Our target was low-density lipoprotein receptor-related protein 2-like, from the colonial hydroid Hydractinia symbiolongicarpus, and the chain we looked at may be just one domain of it. All we say here about structure and binding came out of computation; nothing was measured.

The target sequence: MIQPANLKTTVLDFTLMQITAVAFEKASNTIYYAQSNGKIKAVKDVYGKRPNKMIFNVKKPTALDIESCFGYLFIADSGSRSIIRYDTRHNISFTVVDGLSLPNALTVDKLTEKLFWADTTTDSYVYKYNF

The site was mostly β-strand. One target strand, Lys8 to Thr15, ran through the middle. Around it lay a greasy patch of Ile19, Val22, Phe24, Ile31 and Tyr33, a loop carrying Val46 and Tyr47, and several lysines: Lys8, Lys26, Lys41 and Lys53.

The binder was a 65-residue minibinder with an acidic tail, a helix and three strands. Its third strand, Ser58 to Lys64, formed backbone hydrogen bonds with the target strand, while Phe60 sat in the greasy patch.

The starting sequence: DDDDDDDDDVLKKALPLARELMSDPDGTERITLIDDNDDGEKIYLLQFKDKKKNMQVSLFIKVKN

Predicted structure:
């Protein structure tokens, strides 16, 4: 029987807003999460002594994924009907594709340098992103 | 019966904080493992929903053995 009293818990962050997407970047030990109000939040260095936080905004984020080699956060934003690439190192956003219906999923495959996303009317698209 | 027992302990320690943030939580609890650093530390997302108030509390917690 394991004794529960040996567990130590630390609250890193909390929200009362609906979380619509979460991703973890192992290279920087960073949690990225999206809220229904458009905010994208990061909790950086979660295993360090003092994790710090950042915030930036889109409209209605529905999915996140990360490419760690270049520090890109990819965001499916149903509010702007687009996939956004946010450069977390330079704080620059770039619209990868627009004119979508309701983008609600995405996945980065860094081995093939491809971004896959789902829109309400299709199961997937393939986009090869340039780094 | 293996990893589920650890998750139950995490929930029991986080529930008082969730109740402080929500005056009357009666809802569904969800736990998601975010990361396991293999040094005895783990990151969890804990979510508590109060269907009566249409509210939720989400906590990111670090757990260390």
């Amino acid at each position: 029987m394991i004794q529960p009293a040996n567990l130590k818990t630390t609250v890193l962050d909390f929200t009362l807003m609906q979380i619509t997407a979460v991703a973890f970047e192992k290279a920087s030990n960073t949690i990225y999460y999206a809220q229904s109000n458009g905010k994208i939040k990061a909790v950086k260095d979660v295993y360090g002594k003092r994790p710090n936080k950042m915030i930036f905004n889109v409209k209605k984020p529905t999915a996140l994924d990360i490419e760690s080699c270049f520090g890109y956060l990819f965001i499916a934003d149903s509010g702007s009907r687009s996939i956004i690439r946010y450069d977390t190192r330079h704080n620059i956003s770039f619209t990868v594709v627009d004119g979508l219906s309701l983008p609600n999923a995405l996945t980065v495959d860094k081995l093939t340098e491809k971004l896959f996303w789902a829109d309400t009317t299709t199961d997937s698209y393939v986009y090869k992103y340039n780094f | 019966d293996d990893d589920d027992d650890d998750d139950d302990d995490v929930l029991k320690k986080a529930l008082p904080l969730a109740r402080e943030l929500m005056s009357d939580p009666d809802g569904t609890e969800r736990i998601t493992l975010i990361d396991d650093n293999d040094d005895g530390e783990k990151i969890y997302l804990l979510q508590f929903k109060d269907k009566k108030k249409n509210m939720q509390v989400s906590l990111f917690i670090k757990v260390k053995n």

**Mutant 1: E41M and K62A**

Both positions were on binder strands facing target Tyr47. This mutant was predicted to bind about as tightly as the parent sequence, which therefore stayed as it was. Met41 still packed against Tyr47, as Glu41 had. Lys62 had also touched Tyr47, and its side chain had hydrogen-bonded to the backbone of Val46; Ala62 lost both but kept its backbone bond to Thr10. Binder Asn37 gained a hydrogen bond to Lys26, which may have offset the loss.

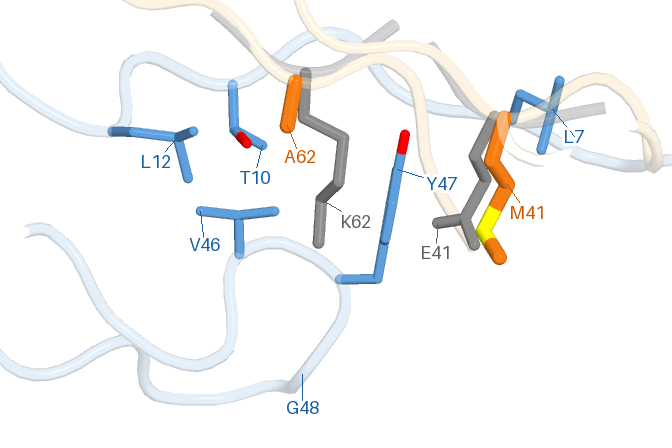
Close-up of E41M and K62A, with the old side chains in gray, the new ones in orange and target residues including Leu12, Val46 and Tyr47 in blue. The close-ups each come from a single predicted structure, whose polar contacts are dashed; the discussion ignores those that don't recur across predictions.

**Mutant 2: D36E**

Position 36 was on the first strand, at the edge of the site. The model suggested this mutation left the interface intact, and the parent sequence was kept. Asp36 had only grazed Lys26 and Tyr47, and Glu36 did the same. Neighboring Asp35 lost its packing on Tyr47. The swap kept the negative charge and added little length, which probably explains the small effect.

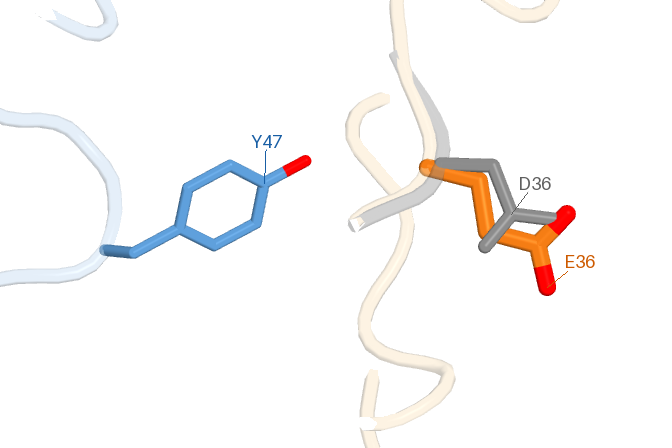
Close-up of D36E beside target Tyr47.

**Mutant 3: K13R and D36I**

Here one mutation was on the helix and the other on the first strand. Against the parent sequence, the mutant was probably an equally good binder, so nothing was carried forward. Lys13 had packed on Leu7 and Thr9 and hydrogen-bonded to the backbone of Leu7; Arg13 held no steady contact. Ile36 stayed as loosely placed as Asp36 had been, and Phe60 now also touched Asp13. The contacts at position 13 were probably worth little, though the pairing leaves some doubt.

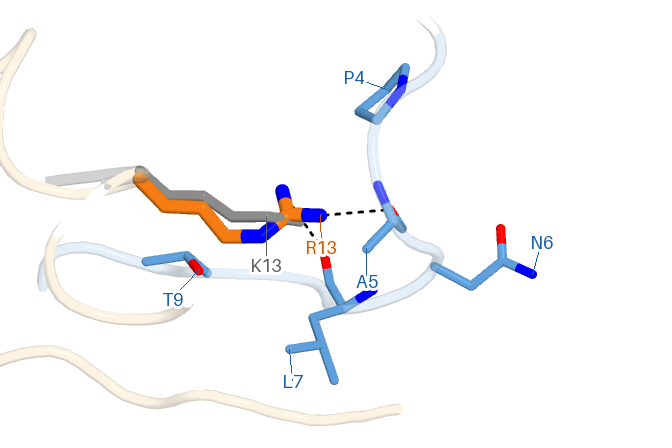
Close-up of K13R near target residues Asn6, Leu7 and Thr9.

**Mutant 4: E41A**

This was position 41 again, now on its own. The mutant was predicted to be on par with the parent sequence, which stayed in place. Even the short Ala41 packed on Tyr47, and Asn37 again picked up a hydrogen bond to Lys26. Glutamate's charge was probably not needed against this tyrosine.

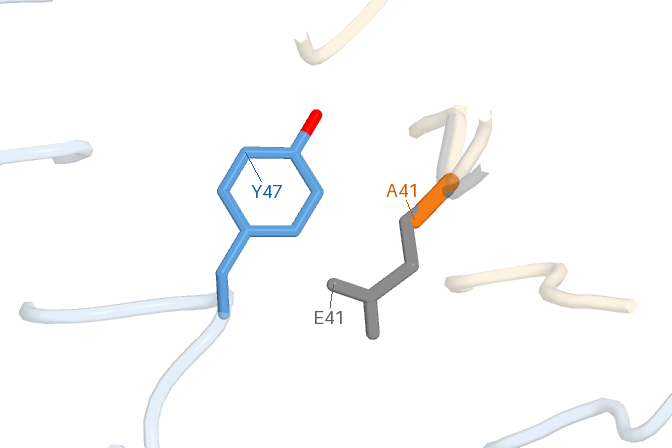
Close-up of E41A beside target Tyr47.

**Mutant 5: S58A**

Ser58 opened the pairing strand, with its backbone bonded to Thr15 and its side chain against Ile19. By the model's account, this mutation left the interface intact, and the parent sequence did not change. Ala58 kept both contacts, and Leu59 added packing on Val11. The serine hydroxyl had no hydrogen bond to the target to lose, which fits the result.

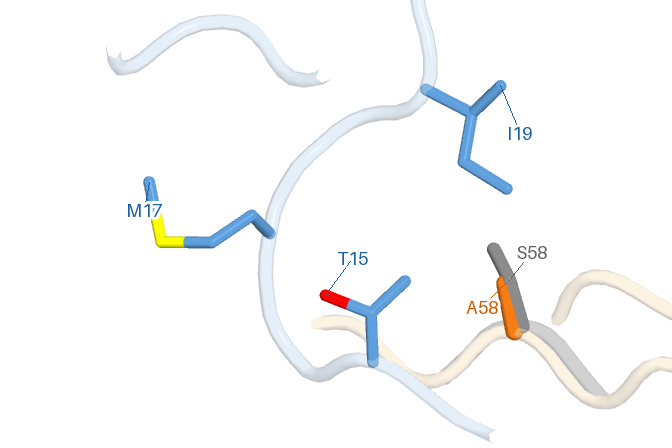
Close-up of S58A with target residues Thr15, Met17 and Ile19.

**Mutant 6: I34Y and E41V**

These two mutations were on neighboring strands, near Phe24 and Tyr47. The mutant was probably a weaker binder than the parent sequence, and it was dropped. Tyr34 packed on Phe24 and Lys26, but Val41 lost its hold on Tyr47. The whole pose shifted, bringing Val10, Leu11 and Leu15 of the helix onto the target. Asp35 lost its salt bridge with Lys26 and its hydrogen bond to Tyr47. Losing that charge pair may have been costly, but we could not say which mutation was responsible.

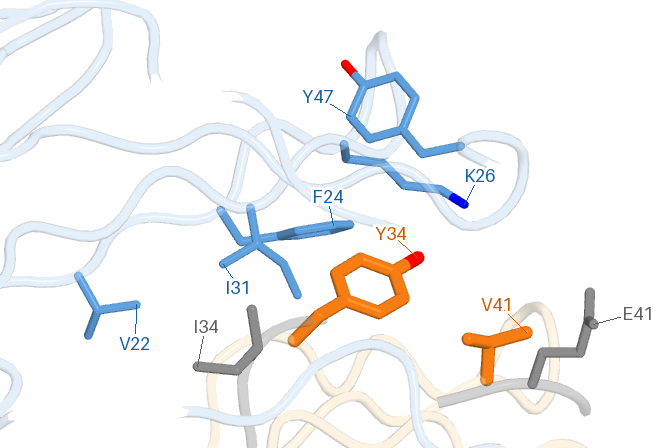
Close-up of I34Y and E41V with target residues including Phe24, Lys26 and Tyr47.

**Mutant 7: L45M**

Leu45, on the second strand, packed against Ile19. The mutant was expected to bind about as well as the parent sequence, which was retained. Met45 packed on Val22 instead, and Leu59 moved from Phe14 to Val11. One greasy side chain had replaced another in a greasy patch, so a neutral result was reasonable.

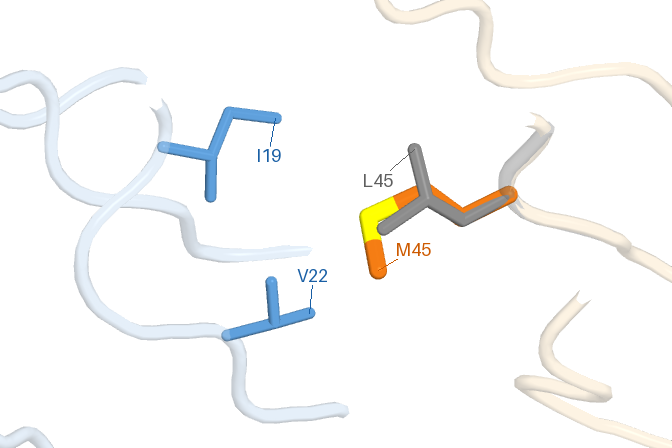
Close-up of L45M with target residues Ile19 and Val22.

**Mutant 8: S58N**

Back at position 58, serine became the larger, polar asparagine. The model had the interface holding up as before, and the parent sequence remained. Asn58 kept the backbone bond to Thr15 and the packing on Ile19. Its side chain added hydrogen bonds to the backbones of Thr15 and Met17. The contacts don't explain why these extras brought no predicted gain.

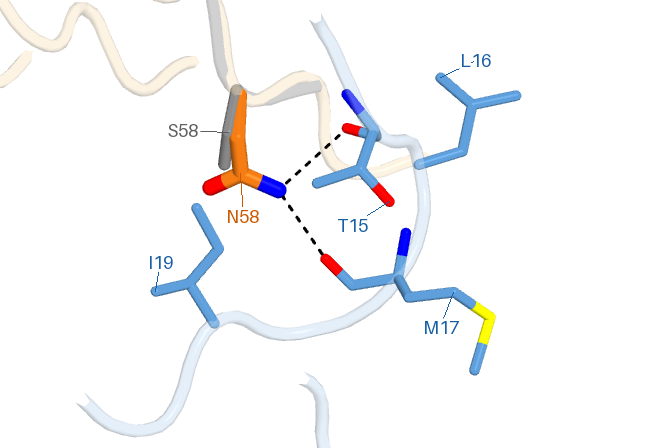
Close-up of S58N with target residues Thr15, Leu16, Met17 and Ile19.

**Mutant 9: D6P**

Asp6 was in the acidic tail and had no steady contact with the target. Next to the parent sequence, this mutant was probably the stronger binder, and it became the new parent. Pro6 packed on Phe14 and Lys53. Val10 and Ala14 of the helix also came to rest on Phe14, and Ile61 reached Thr9. A nonpolar residue likely suited Phe14 better than a charged one.

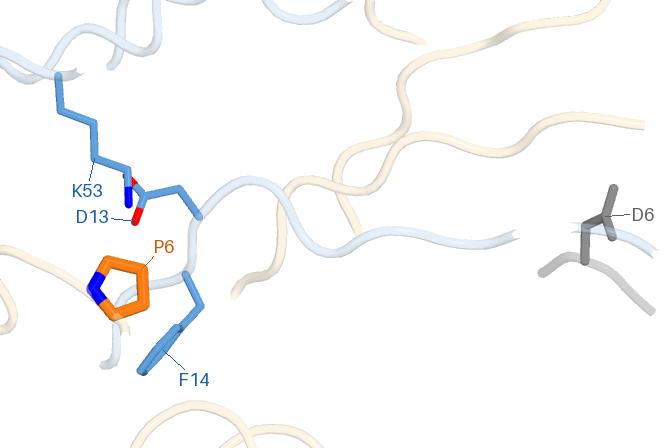
Close-up of D6P near target residues Asp13, Phe14 and Lys53, with the old binder laid onto the new pose.

**Mutant 10: Q56L and I61E**

Both mutations were on the third strand, in the D6P background. The mutant was predicted to bind less tightly than the parent sequence, so it was set aside. Leu56 packed on Gln18 just as Gln56 had. Glu61 kept its contact with Val11 but lost Thr9. A charged side chain against Val11 was probably a poor match, although the double mutant could not prove that I61E was at fault.

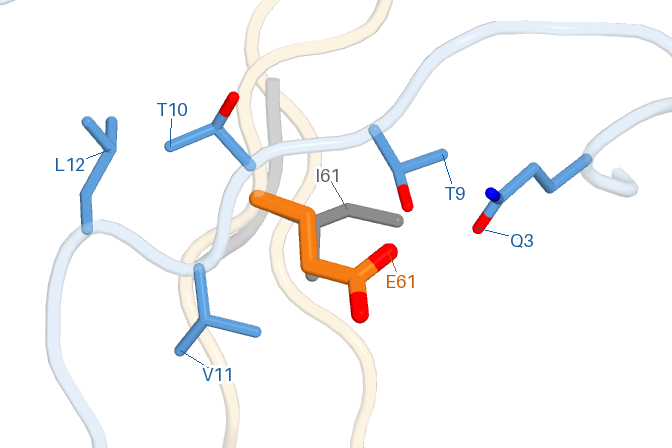
Close-up of I61E with target residues including Thr9, Thr10 and Val11.

**Mutant 11: F60Y**

Phe60 was the binder's main side chain in the greasy patch. The model predicted that this mutation weakened the interface, and the parent sequence stood. Tyr60 kept its backbone bonds to Leu12 and Asp13 and still packed on Ile19, Ile31 and Tyr33, but it gave up Val22. Val10 and Ala14 also came off Phe14. The added hydroxyl probably sat poorly among so many nonpolar neighbors.

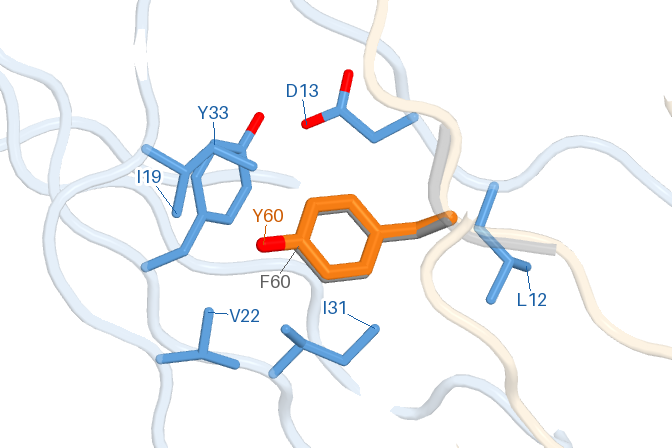
Close-up of F60Y with target residues including Ile19, Val22, Ile31 and Tyr33.

**Mutant 12: Q56M and S58D**

These two third-strand positions were changed together. Compared with the parent sequence, the mutant was probably the weaker binder, and it went no further. Met56 lost Gln18 and only brushed Thr15 and Leu16. Asp58 kept its backbone bond to Thr15 and its packing on Ile19. Further away, Val10 and Ala14 lost Phe14, and Leu45 lost Ile19. A negative charge beside Ile19 may have been unwelcome, but the two mutations were not separated.

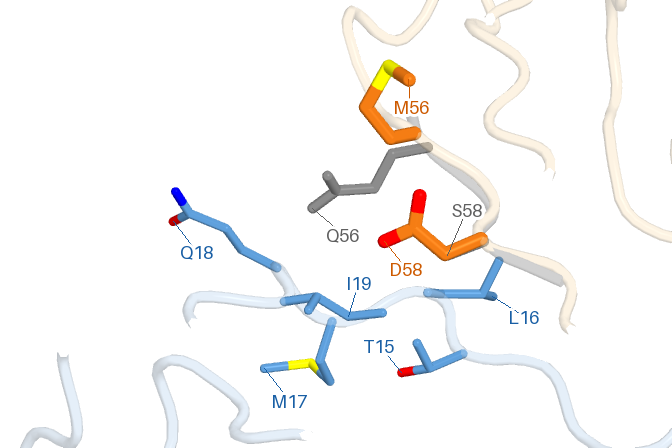
Close-up of Q56M and S58D with target residues including Thr15, Gln18 and Ile19.

**Mutant 13: S58T**

This mutation put a slightly bulkier side chain at position 58. The mutant was likely a looser binder than the parent sequence, which was kept. Thr58 made the same direct contacts as Ser58, so those don't explain the drop. The changes lay elsewhere: Val10 and Ala14 left Phe14, and Leu45 moved from Ile19 to Val22. Threonine's extra bulk may have nudged the pose.

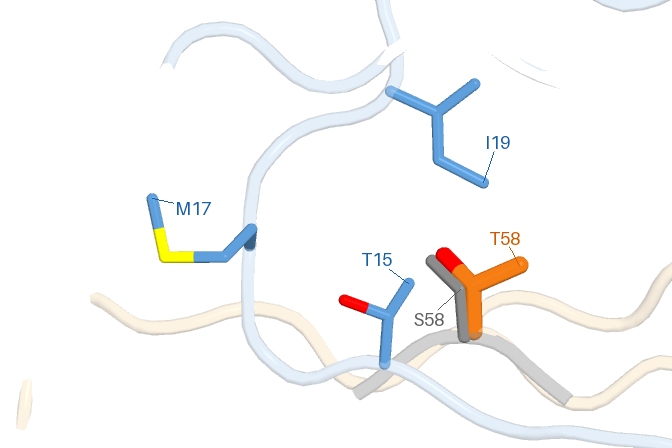
Close-up of S58T with target residues Thr15, Met17 and Ile19.

**Mutant 14: P6W**

Position 6 now went from proline to tryptophan. The model saw the interface as no better and no worse, so Pro6 stayed in the parent sequence. Trp6 still packed on Lys53 but gave up Phe14. A broad aromatic side chain can sit well against a lysine, which may have made up for the lost contact.

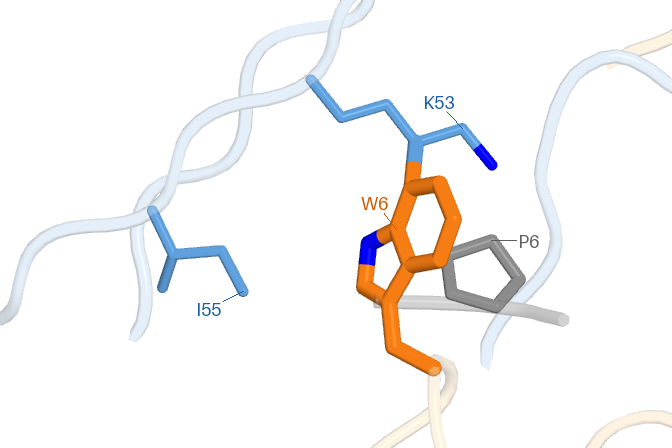
Close-up of P6W near target residues Lys53 and Ile55, with the old binder laid onto the new pose.

**Mutant 15: I43Y**

Ile43, on the middle strand, packed on Leu12, Val46 and Tyr47. The mutant was probably a poorer binder than the parent sequence, and it was not carried forward. Tyr43 kept Leu12, lost Val46 and Tyr47, and turned to Phe24, Ile31 and Asp45, with a hydrogen bond to Asp45. Asp35 and Asn37 both lost Tyr47, and Glu41 ended up near the like-charged Asp45. Tyrosine was probably too large for the space isoleucine had filled.

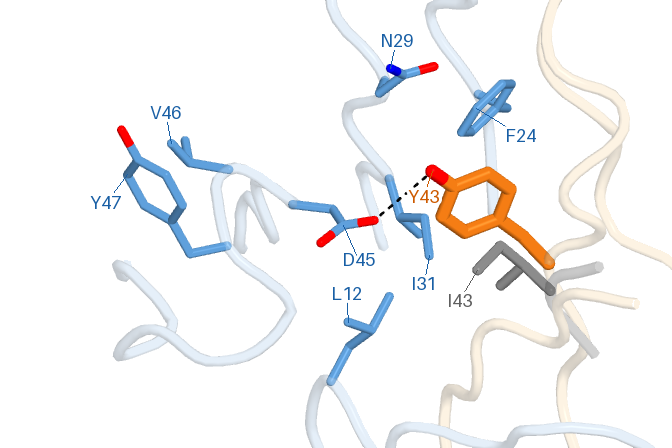
Close-up of I43Y with target residues including Leu12, Asp45, Val46 and Tyr47.

**Mutant 16: D3Y and K64E**

One mutation was in the tail, the other near the end of the third strand. The mutant was predicted to bind more tightly than the parent sequence, and both mutations were carried forward. Asp3 had touched nothing; Tyr3 packed on Lys41, Lys53 and Ile55. Glu64 kept the backbone bond to Lys8 and now packed on that residue too. Asp9 also reached Phe14. Swapping a lysine for a glutamate beside Lys8 replaced like charges with opposite ones, which may have helped, but the two mutations' shares remained unknown.

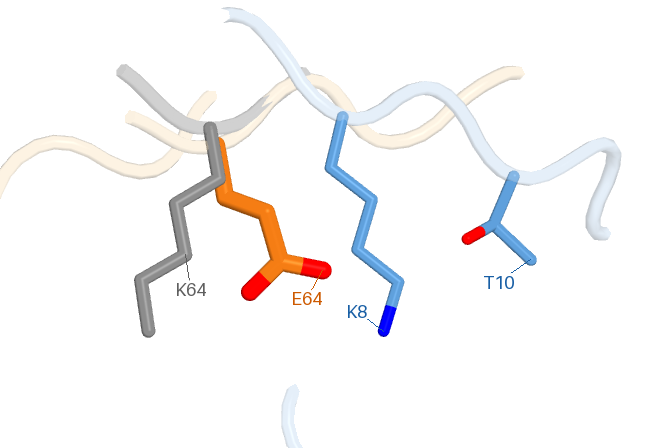
Close-up of K64E with target residues Lys8 and Thr10.

**Mutant 17: D1S**

Residue 1, at the very start of the tail, had no steady contact before or after the change. Even so, the model predicted a weaker interface, and Asp1 was kept. Asp9 and Val10 came off Phe14, and Val10 also left Val11. Lys13 and Leu17 made new contacts in exchange. Losing a negative charge near a lysine-rich site may have mattered, but the direct contacts don't show it.

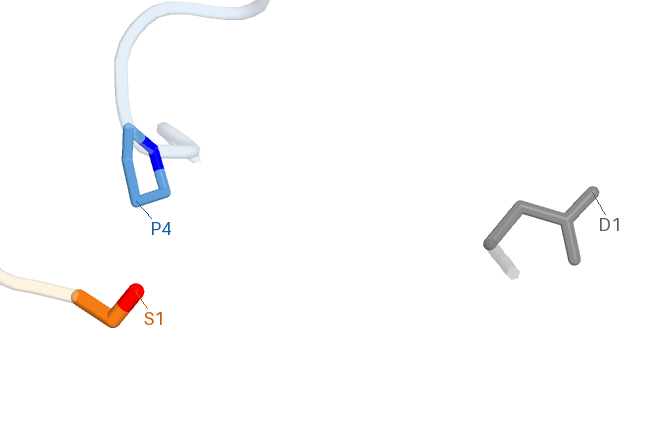
Close-up of D1S near target Pro4, with the old binder laid onto the new pose.

**Mutant 18: D1S and K62L**

The same tail mutation returned, now paired with one on the third strand. This mutant, too, was probably a weaker binder than the parent sequence, and it was dropped. Leu62 kept its backbone bond to Thr10 and its packing on Leu12 and Tyr47, but lost lysine's side-chain hydrogen bond to the backbone of Val46. Asp9 and Ala14 left Phe14, and Val10 left Val11. Because D1S alone had already looked worse, K62L could not be blamed.

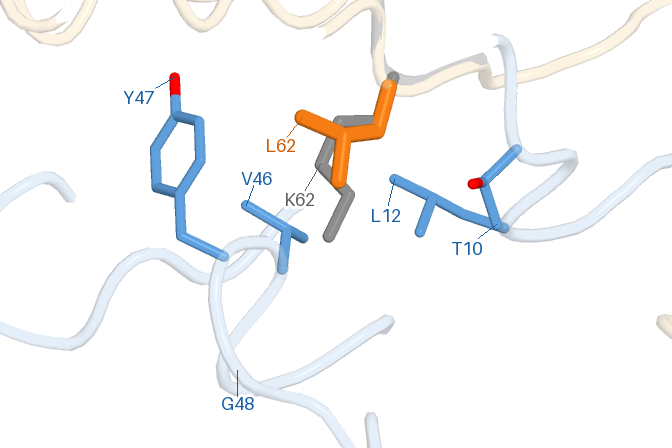
Close-up of K62L with target residues including Leu12, Val46 and Tyr47.

**Mutant 19: D5V**

Asp5 was another tail residue without a steady contact, and Val5 found none either. The mutant was expected to bind less tightly than the parent sequence, which stayed unchanged. As with D1S, Asp9 lost Phe14, and Val10 lost both Val11 and Phe14. Giving up a negative charge without gaining a contact may have been the problem.

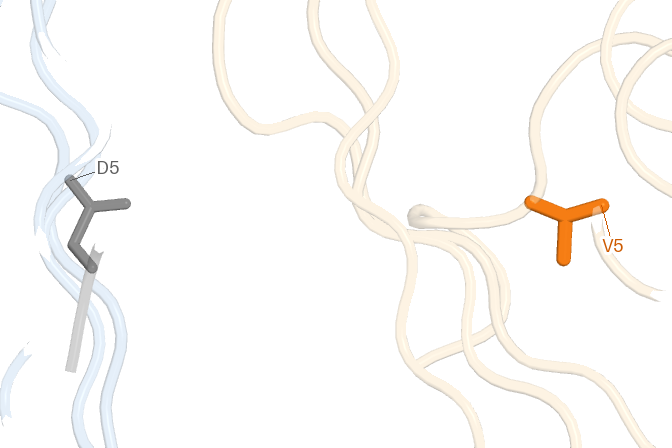
Close-up of D5V, with the old binder laid onto the new pose and no target residue close enough to be drawn.

**Where the parent sequence ended up**

The best design was the parent from mutant 16, carrying D3Y, D6P and K64E. It was predicted to be far better than the starting design, with a confidently modeled interface.

The final sequence: DDYDDPDDDVLKKALPLARELMSDPDGTERITLIDDNDDGEKIYLLQFKDKKKNMQVSLFIKVEN

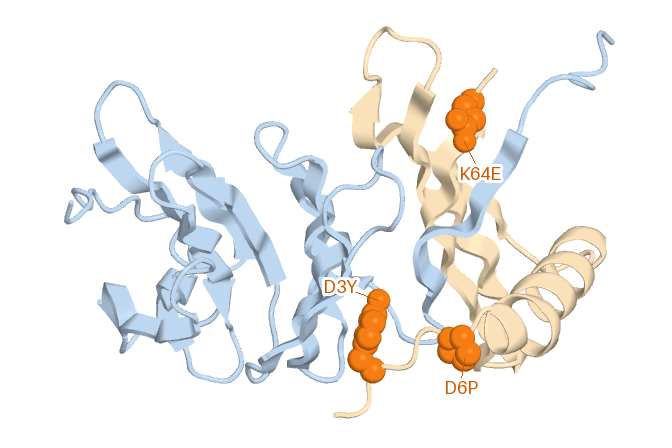
The whole final complex, with the target in pale blue, the binder in pale orange and the side chains that differ from the start as orange spheres.

**What this target wants from a binder**

The predictions favored a strand that pairs with Lys8 to Thr15, with nonpolar side chains on either side. Position 60 wanted phenylalanine, since even tyrosine looked worse. Position 43 wanted isoleucine rather than tyrosine, and position 45 accepted leucine or methionine. At position 61 isoleucine was the safer choice, though glutamate was tried only alongside Q56L.

Position 58 favored a small side chain. Serine, alanine and asparagine looked equivalent in the starting background, while threonine looked worse in a later one; aspartate was tried only in a losing pair. Position 41 tolerated alanine, and Asp35 was worth protecting for its salt bridge with Lys26.

In the tail, position 6 favored proline or tryptophan, both of which touched the target. Tyr3 and Glu64 looked good together, but were never tested apart. Asp1 and Asp5 were best left alone: the predictions favored giving up a tail charge when the new side chain gained a contact, as Pro6 did, and not when it gained none.